The target is a bacterial nucleotidyltransferase family protein.

Target sequence: MNPAECIREHMPELRDEYLVSKIGIFGSYARGEANNASDVDVLVEFSRPVDLFHFISLQERLAEILGRKVDLATPRALKPLIKDQILREVLYL

Starting minibinder: SSSSEAKEIKKLFRKAIRLYRKLLRAMKDEEEKRELEELFKMAVKRFERLFEAGNYEEVLSLMRKAYNYLEEQLAELQQ

Backbone model:
Amino acid sequence: MNPAECIREHMPELRDEYLVSKIGIFGSYARGEANNASDVDVLVEFSRPVDLFHFISLQERLAEILGRKVDLATPRALKPLIKDQILREVLYL
Amino acid sequence: SSSSEAKEIKKLFRKAIRLYRKLLRAMKDEEEKRELEELFKMAVKRFERLFEAGNYEEVLSLMRKAYNYLEEQLAELQQ
């Protein structure tokens, strides 16, 4: 299964119901190093402020769409040490 | 029973607050902390609105998910 294609297929729902303005895949899936047990690292930006319940609901919905665990992050929450690396490798959808 | 649900919700809310504070103390990055604080602050407002409106089933579901999320995040930091 291709996580990027799965997410892209659901983009209208993510945009309209989950307030996603920008979304991408990073980490092992972006580097081509993932296996069937790998978590999917997802970077997201929202069109307006959201609460923790919303953030968790999005993470769960993405996990449903992808059939595996999703580690959801925002650019603001990325640690400075690895932020440049992640932003260079992210595959925006 | 709505009284039983309300008691369970309040218990979960107090547990979530304690876990949230524990997680903040364990976190090292100030921007990551600020992001979590903003997310949680807004979630508390939504919790209060739903609880006052008597939407106990929805609130209970959301609180269980939030508790599990916070617990997982803390466990990942302690690895």
């Amino acid at each position: 299964m291709n996580p990027a294609e799965c997410i892209r297929e659901h983009m209208p729902e993510l945009r309209d119901e989950y307030l996603v303005s920008k979304i991408g895949i990073f980490g092992s899936y972006a580097r081509g190093e993932a296996n069937n047990a790998s978590d999917v690292d997802v970077l997201v930006e929202f069109s307006r402020p959201v609460d923790l319940f919303h953030f968790i609901s999005l993470q769960e919905r993405l996990a449903e769409i992808l059939g595996r665990k999703v580690d959801l992050a925002t650019p603001r929450a990325l640690k400075p040490l690895i932020k440049d690396q992640i932003l260079r490798e992210v595959l925006y959808l | 029973s709505s009284s039983s649900e309300a008691k369970e919700i309040k218990k979960l809310f107090r547990k979530a607050i304690r876990l949230y504070r524990k997680l903040l103390r364990a976190m090292k990055d100030e921007e990551e902390k600020r992001e979590l604080e903003e997310l949680f602050k807004m979630a508390v407002k939504r919790f209060e609105r739903l609880f006052e409106a008597g939407n106990y089933e929805e609130v209970l579901s959301l609180m269980r998910k939030a508790y599990n999320y916070l617990e997982e995040q803390l466990a990942e930091l302690q690895q």

All structures are models, and whether a substitution strengthens, weakens or preserves binding is computed rather than measured.

## Candidate 1: E76H

With E76H, the binder performs about as well in silico as the starting design. Its E76, on helix 3, forms a salt bridge with target K69 but also lies near the like-charged target D71. Histidine makes no steady contact. Losing an attraction and a repulsion together may explain the even result, and the starting design remains the current lead.

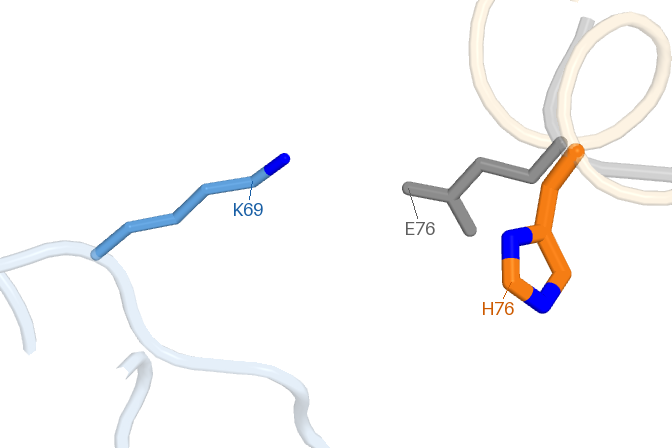
E76H beside target K69, with the old side chain in gray, the new one in orange and target residues in blue. Throughout, dashed lines are the polar contacts of just the one model drawn; the description keeps to bonds found in a majority of the models.

## Candidate 2: E35V

The helix 2 substitution E35V is predicted to make the binder hold more tightly. The glutamate hydrogen-bonds to target T74, pairs with target R76 and rests against R76 and A77. Valine keeps only the packing, which suggests that a compact nonpolar group suits this spot better than a charge that is costly to desolvate. Nearby, binder E31 gains packing against target R76, while binder E32 and R34 ease away from A77 and R76, respectively. This candidate becomes the current lead.

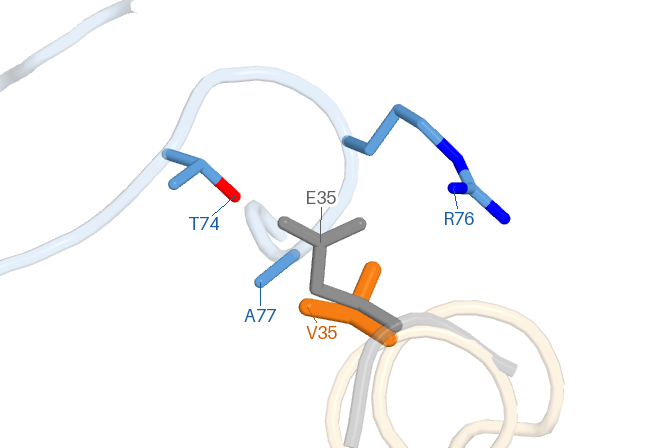
E35V with target T74, R76 and A77.

## Candidate 3: E32L, F40W, M63A, A66W

Combining E32L, F40W, M63A and A66W gives a candidate that underperforms badly in silico. In the current lead, E32 pairs with target K79, F40 grazes target L52, and M63 and A66 lie against target F53. The candidate has no reliable docked model. Tryptophan at 66 could crowd F53, but no single substitution can be blamed, and none is kept.

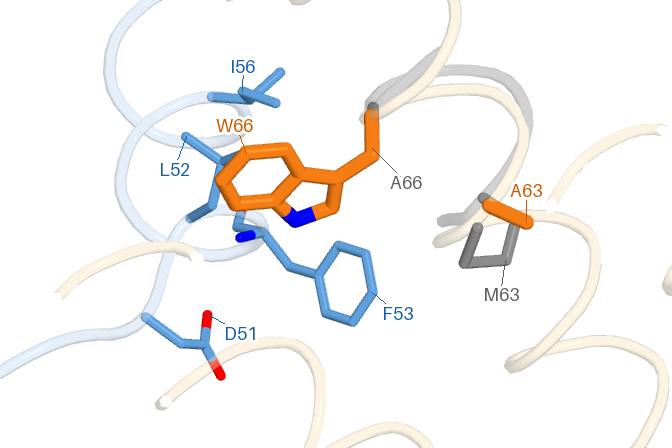
A66W and M63A, overlaid on the earlier pose, with target D51, L52, F53 and I56.

## Candidate 4: E32A

E32A alone yields a binder predicted to bind more weakly than the current lead. The helix 2 glutamate gives up its salt bridge with target K79, and alanine settles against target A77, while binder Y69 gains contact with target F55. The added packing apparently does not repay the lost ion pair, so E32 stays.

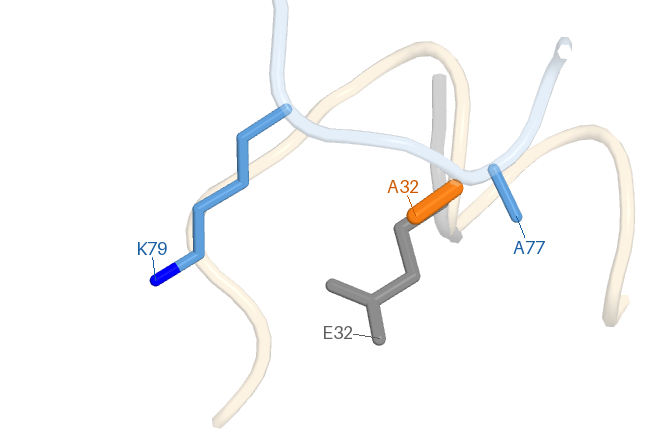
E32A with target A77 and K79.

## Candidate 5: E38Q, K65R, A66R, E72T

Predicted binding is far weaker with E38Q, K65R, A66R and E72T together. In the current lead, E38, K65 and E72 form salt bridges with target R76, E60 and K69, respectively, and A66 touches target F53. The substitutions neutralize both glutamates and put a long, charged side chain beside an aromatic ring. Either could hurt, but the complex cannot be modelled with confidence, and the set is dropped.

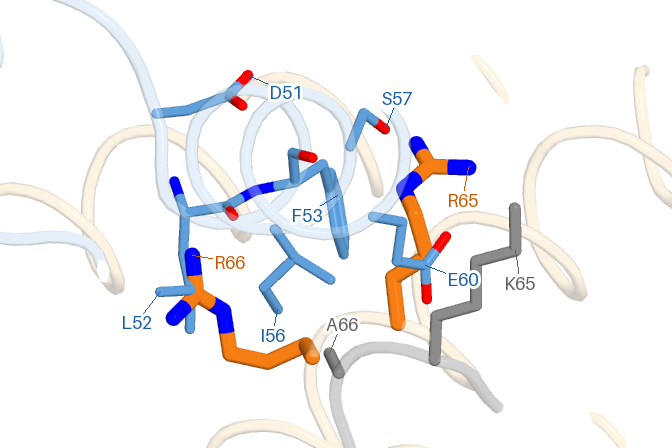
K65R and A66R, superposed on the earlier pose, with target D51, L52, F53, I56, S57 and E60.

## Candidate 6: E31G, E32A, R34E, E76R

The candidate carrying E31G, E32A, R34E and E76R outperforms the current lead in silico. On helix 2, glycine at 31 surrenders the packing and salt bridge with target R76, but position 34, formerly an arginine brushing that same positive residue, now pairs with it as glutamate. On helix 3, the binder's new R76 pairs with target D71, where the glutamate paired with target K69. A32 again trades target K79 for A77, and binder Y69 again reaches target F55.

Since E32A underperforms alone, the gain plausibly comes from the better-matched charges, although no substitution is shown to be responsible. All four pass into the new lead.

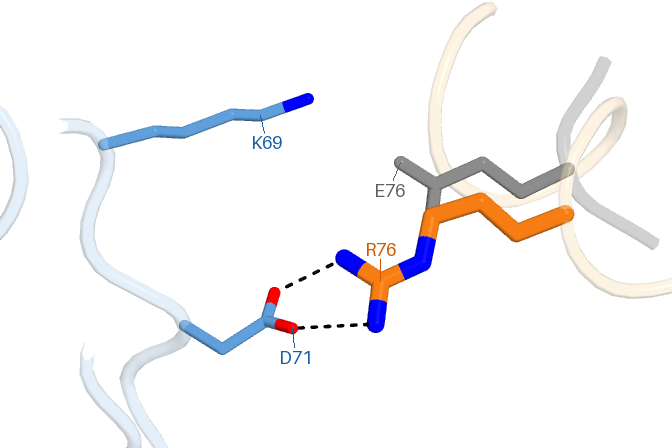
Binder E76R with target K69 and D71.

## Candidate 7: L62K

L62K leaves predicted binding essentially unchanged. Leucine and lysine at this helix 3 position both lie against target F53, and binder A43 picks up contact with target D51. Lysine's hydrocarbon stem can probably stand in for leucine while its charge stays in water. The current lead retains L62.

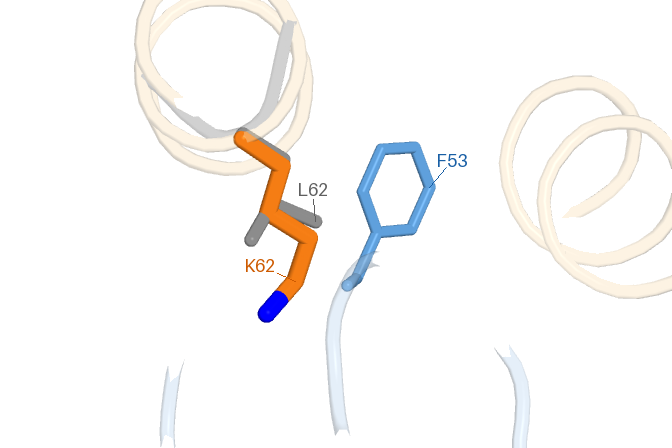
L62K against target F53.

## Candidate 8: M42R

In silico, M42R is on a par with the current lead. Methionine on helix 2 covers the target loop residues P49, V50 and D51. Arginine keeps P49 and D51 but loses V50, and forms no salt bridge with the aspartate. A long, flexible side chain seems sufficient here, and M42 is kept.

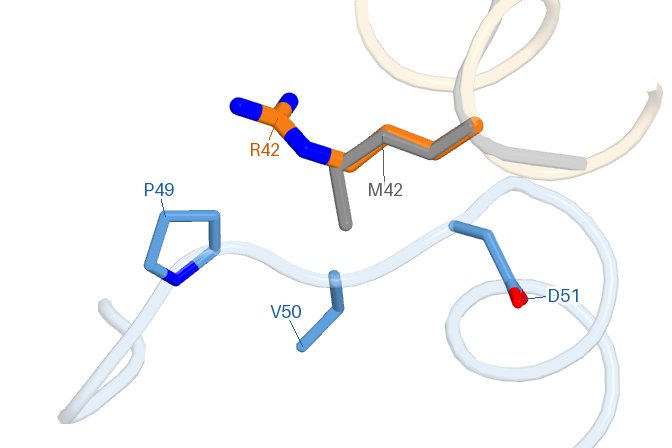
M42R with target P49, V50 and D51.

## Candidate 9: E38M, L39G, L62D, A66P

E38M, L39G, L62D and A66P together are predicted to bind much more weakly, and no convincing pose emerges. The set removes the salt bridge from E38 to target R76 and the side chain of L39, which nestles among target V50, D51, L52 and F55. It also places a short acid and a proline where L62 and A66 meet target F53. Glycine and proline tend to destabilize helices, so the fold may suffer too. The causes cannot be separated, and the current lead stands.

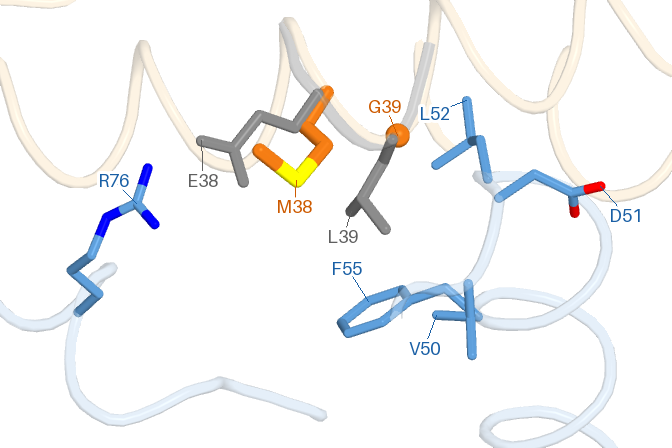
L39G and E38M, placed on the earlier pose, with target V50, D51, L52, F55 and R76.

## Candidate 10: D29N

With D29N, in the loop before helix 2, the binder is predicted to bind more tightly. Aspartate simply rests against target K79, whereas asparagine hydrogen-bonds to the backbone of target A77 and L78. The amide can donate hydrogen bonds to carbonyl oxygens, which a charged carboxylate cannot, and this likely explains the gain. The candidate takes over as the current lead.

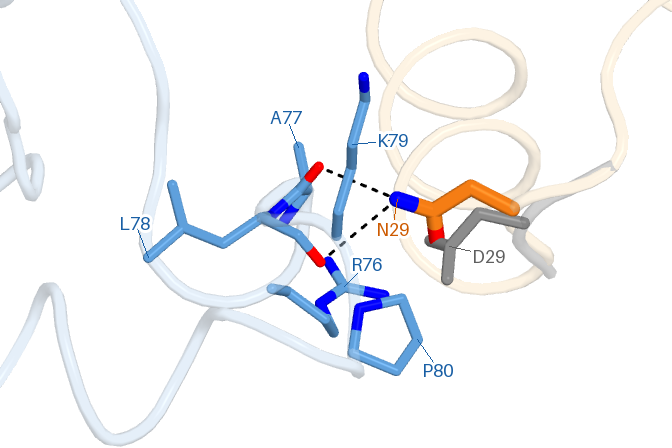
D29N with target R76, A77, L78, K79 and P80.

## Candidate 11: R46Y

R46Y underperforms the current lead by a wide margin in silico. The helix 2 arginine both forms a salt bridge with target D51 and lies against target F53. Tyrosine preserves only the contact with F53. That points to the ion pair as a major contribution that an aromatic ring cannot replace, and R46 is retained.

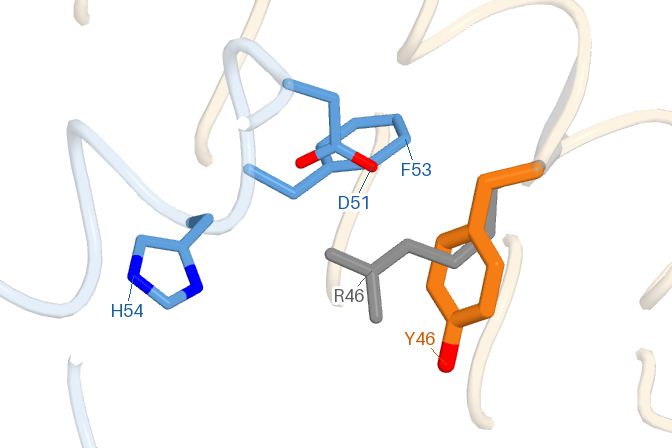
R46Y with target D51, F53 and H54.

## Candidate 12: M63L

Computed binding holds steady with M63L. Methionine on helix 3 packs against target F53, which the shorter, branched leucine only skims. Binder A43, R46, F47, L62 and A66 also border that ring, perhaps making this contact dispensable. M63 remains.

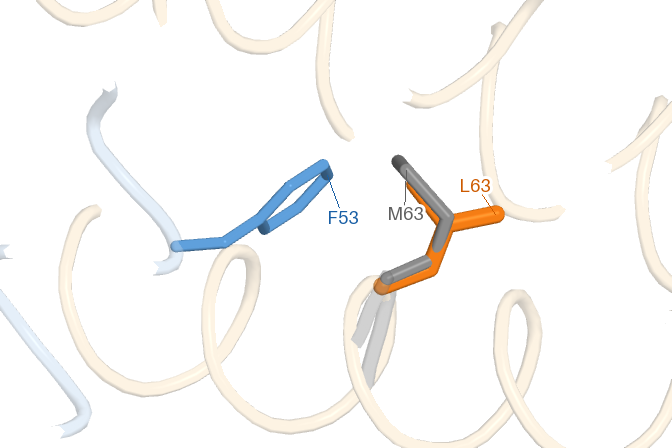
M63L beside target F53.

## Candidate 13: M42R

M42R, now on the lead that carries N29, again makes no appreciable difference in silico. As before, arginine touches target P49 and D51 and lacks methionine's contact with V50. The repeat supports a tolerant position, and the substitution is not adopted.

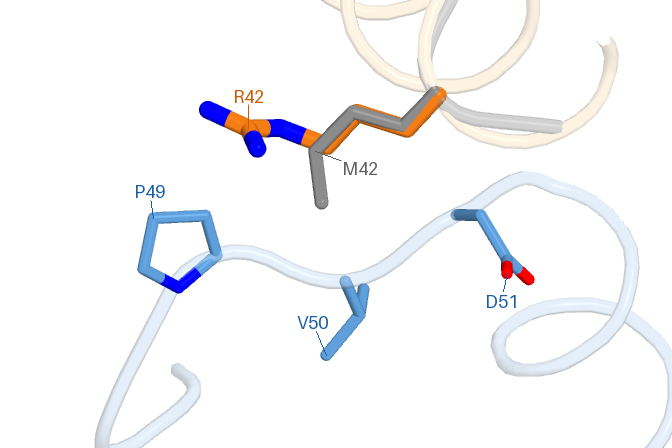
M42R in the N29 background, with target P49, V50 and D51.

## Candidate 14: L39E

The single substitution L39E is predicted to weaken binding drastically. Leucine on helix 2 fits against target V50, D51, L52 and F55, with a backbone hydrogen bond to L52. With glutamate, no dependable complex is found. A carboxylate would presumably be buried among nonpolar side chains and next to the acidic D51, so this spot appears to need a hydrophobic anchor. L39 stays.

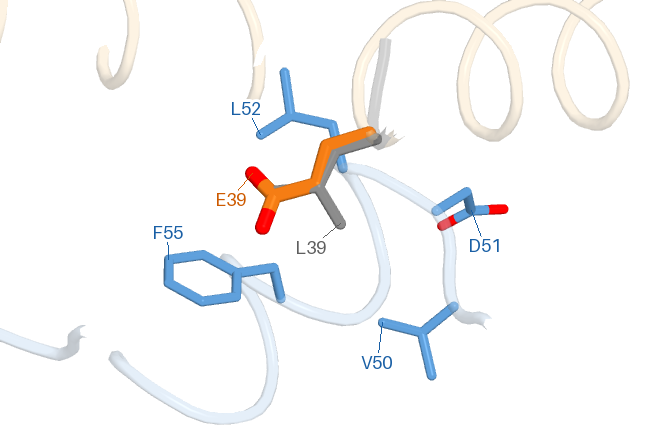
L39E, overlaid on the earlier pose, with target V50, D51, L52 and F55.

## Candidate 15: L39K, A43L, F47V, E72D

A candidate with L39K, A43L, F47V and E72D falls far below the current lead in silico and has no well-defined pose. Lysine brings charge to the spot L39 fills, and leucine adds bulk where A43 meets target D51, L52 and F53. Valine and aspartate shorten the side chains that reach target F53 and K69, respectively. The result fits a need for a nonpolar residue at 39, though the other substitutions may contribute. None is carried forward.

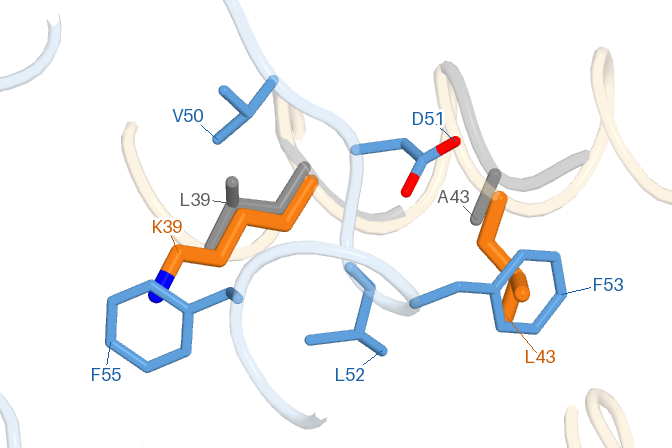
L39K and A43L, superposed on the earlier pose, with target V50, D51, L52, F53 and F55.

## Candidate 16: L74R

L74R has a neutral effect on predicted binding. Neither leucine nor arginine at this helix 3 position makes steady contact with the target, which probably explains the indifference. The current lead is unchanged.

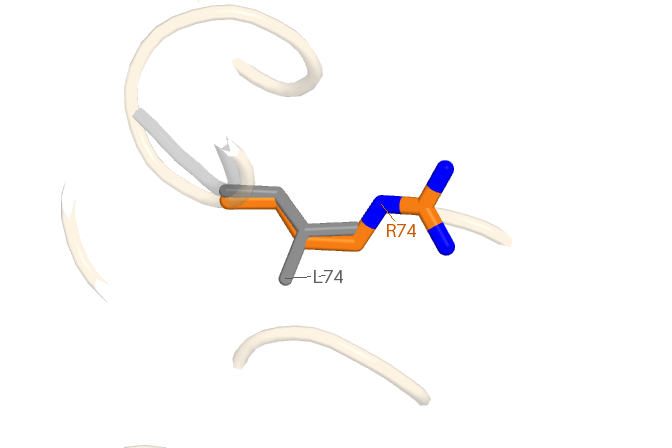
L74R, with no target residue close enough to be drawn.

## What the predictions favor

The best design overall is candidate 10, which carries D29N, E31G, E32A, R34E, E35V and E76R. It far outperforms the starting design in silico, and its interface is modelled with confidence.

Final sequence: SSSSEAKEIKKLFRKAIRLYRKLLRAMKNEGAKEVLEELFKMAVKRFERLFEAGNYEEVLSLMRKAYNYLEEQLARLQQ

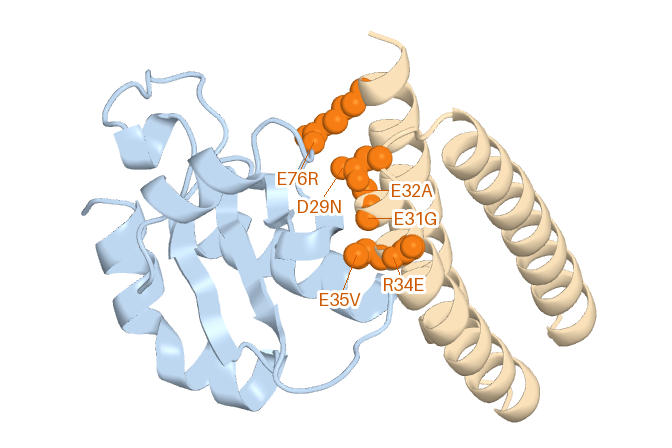
The final complex, with the target in pale blue, the binder in pale orange and the substituted side chains as orange spheres.

The predictions favor a hydrophobic center on target L52, F53, F55 and I56. Binder L39 and R46 have the clearest individual support: a nonpolar anchor at 39, and an arginine at 46 that pairs with target D51. Binder F47 and Y69 add aromatic packing, while A43 and A66 fit closely, although these are never varied alone. Positions 42, 62 and 63 tolerate the long or nonpolar replacements tried singly.

Near target A77, the models prefer a compact nonpolar residue at binder position 35 and an amide at 29 that can bond to the target backbone. Around the center, charges are complementary: binder E34 and E38 face target R76, binder K65 faces target E60, binder E72 faces target K69, and binder R76 faces target D71.

The predictions argue against charge or glycine at 39, losing the salt bridge at 46, and removing E32 without accompanying substitutions. Bulky residues or proline at 66, and leucine at 43, also warrant caution, though they appear only in combinations that underperform in silico.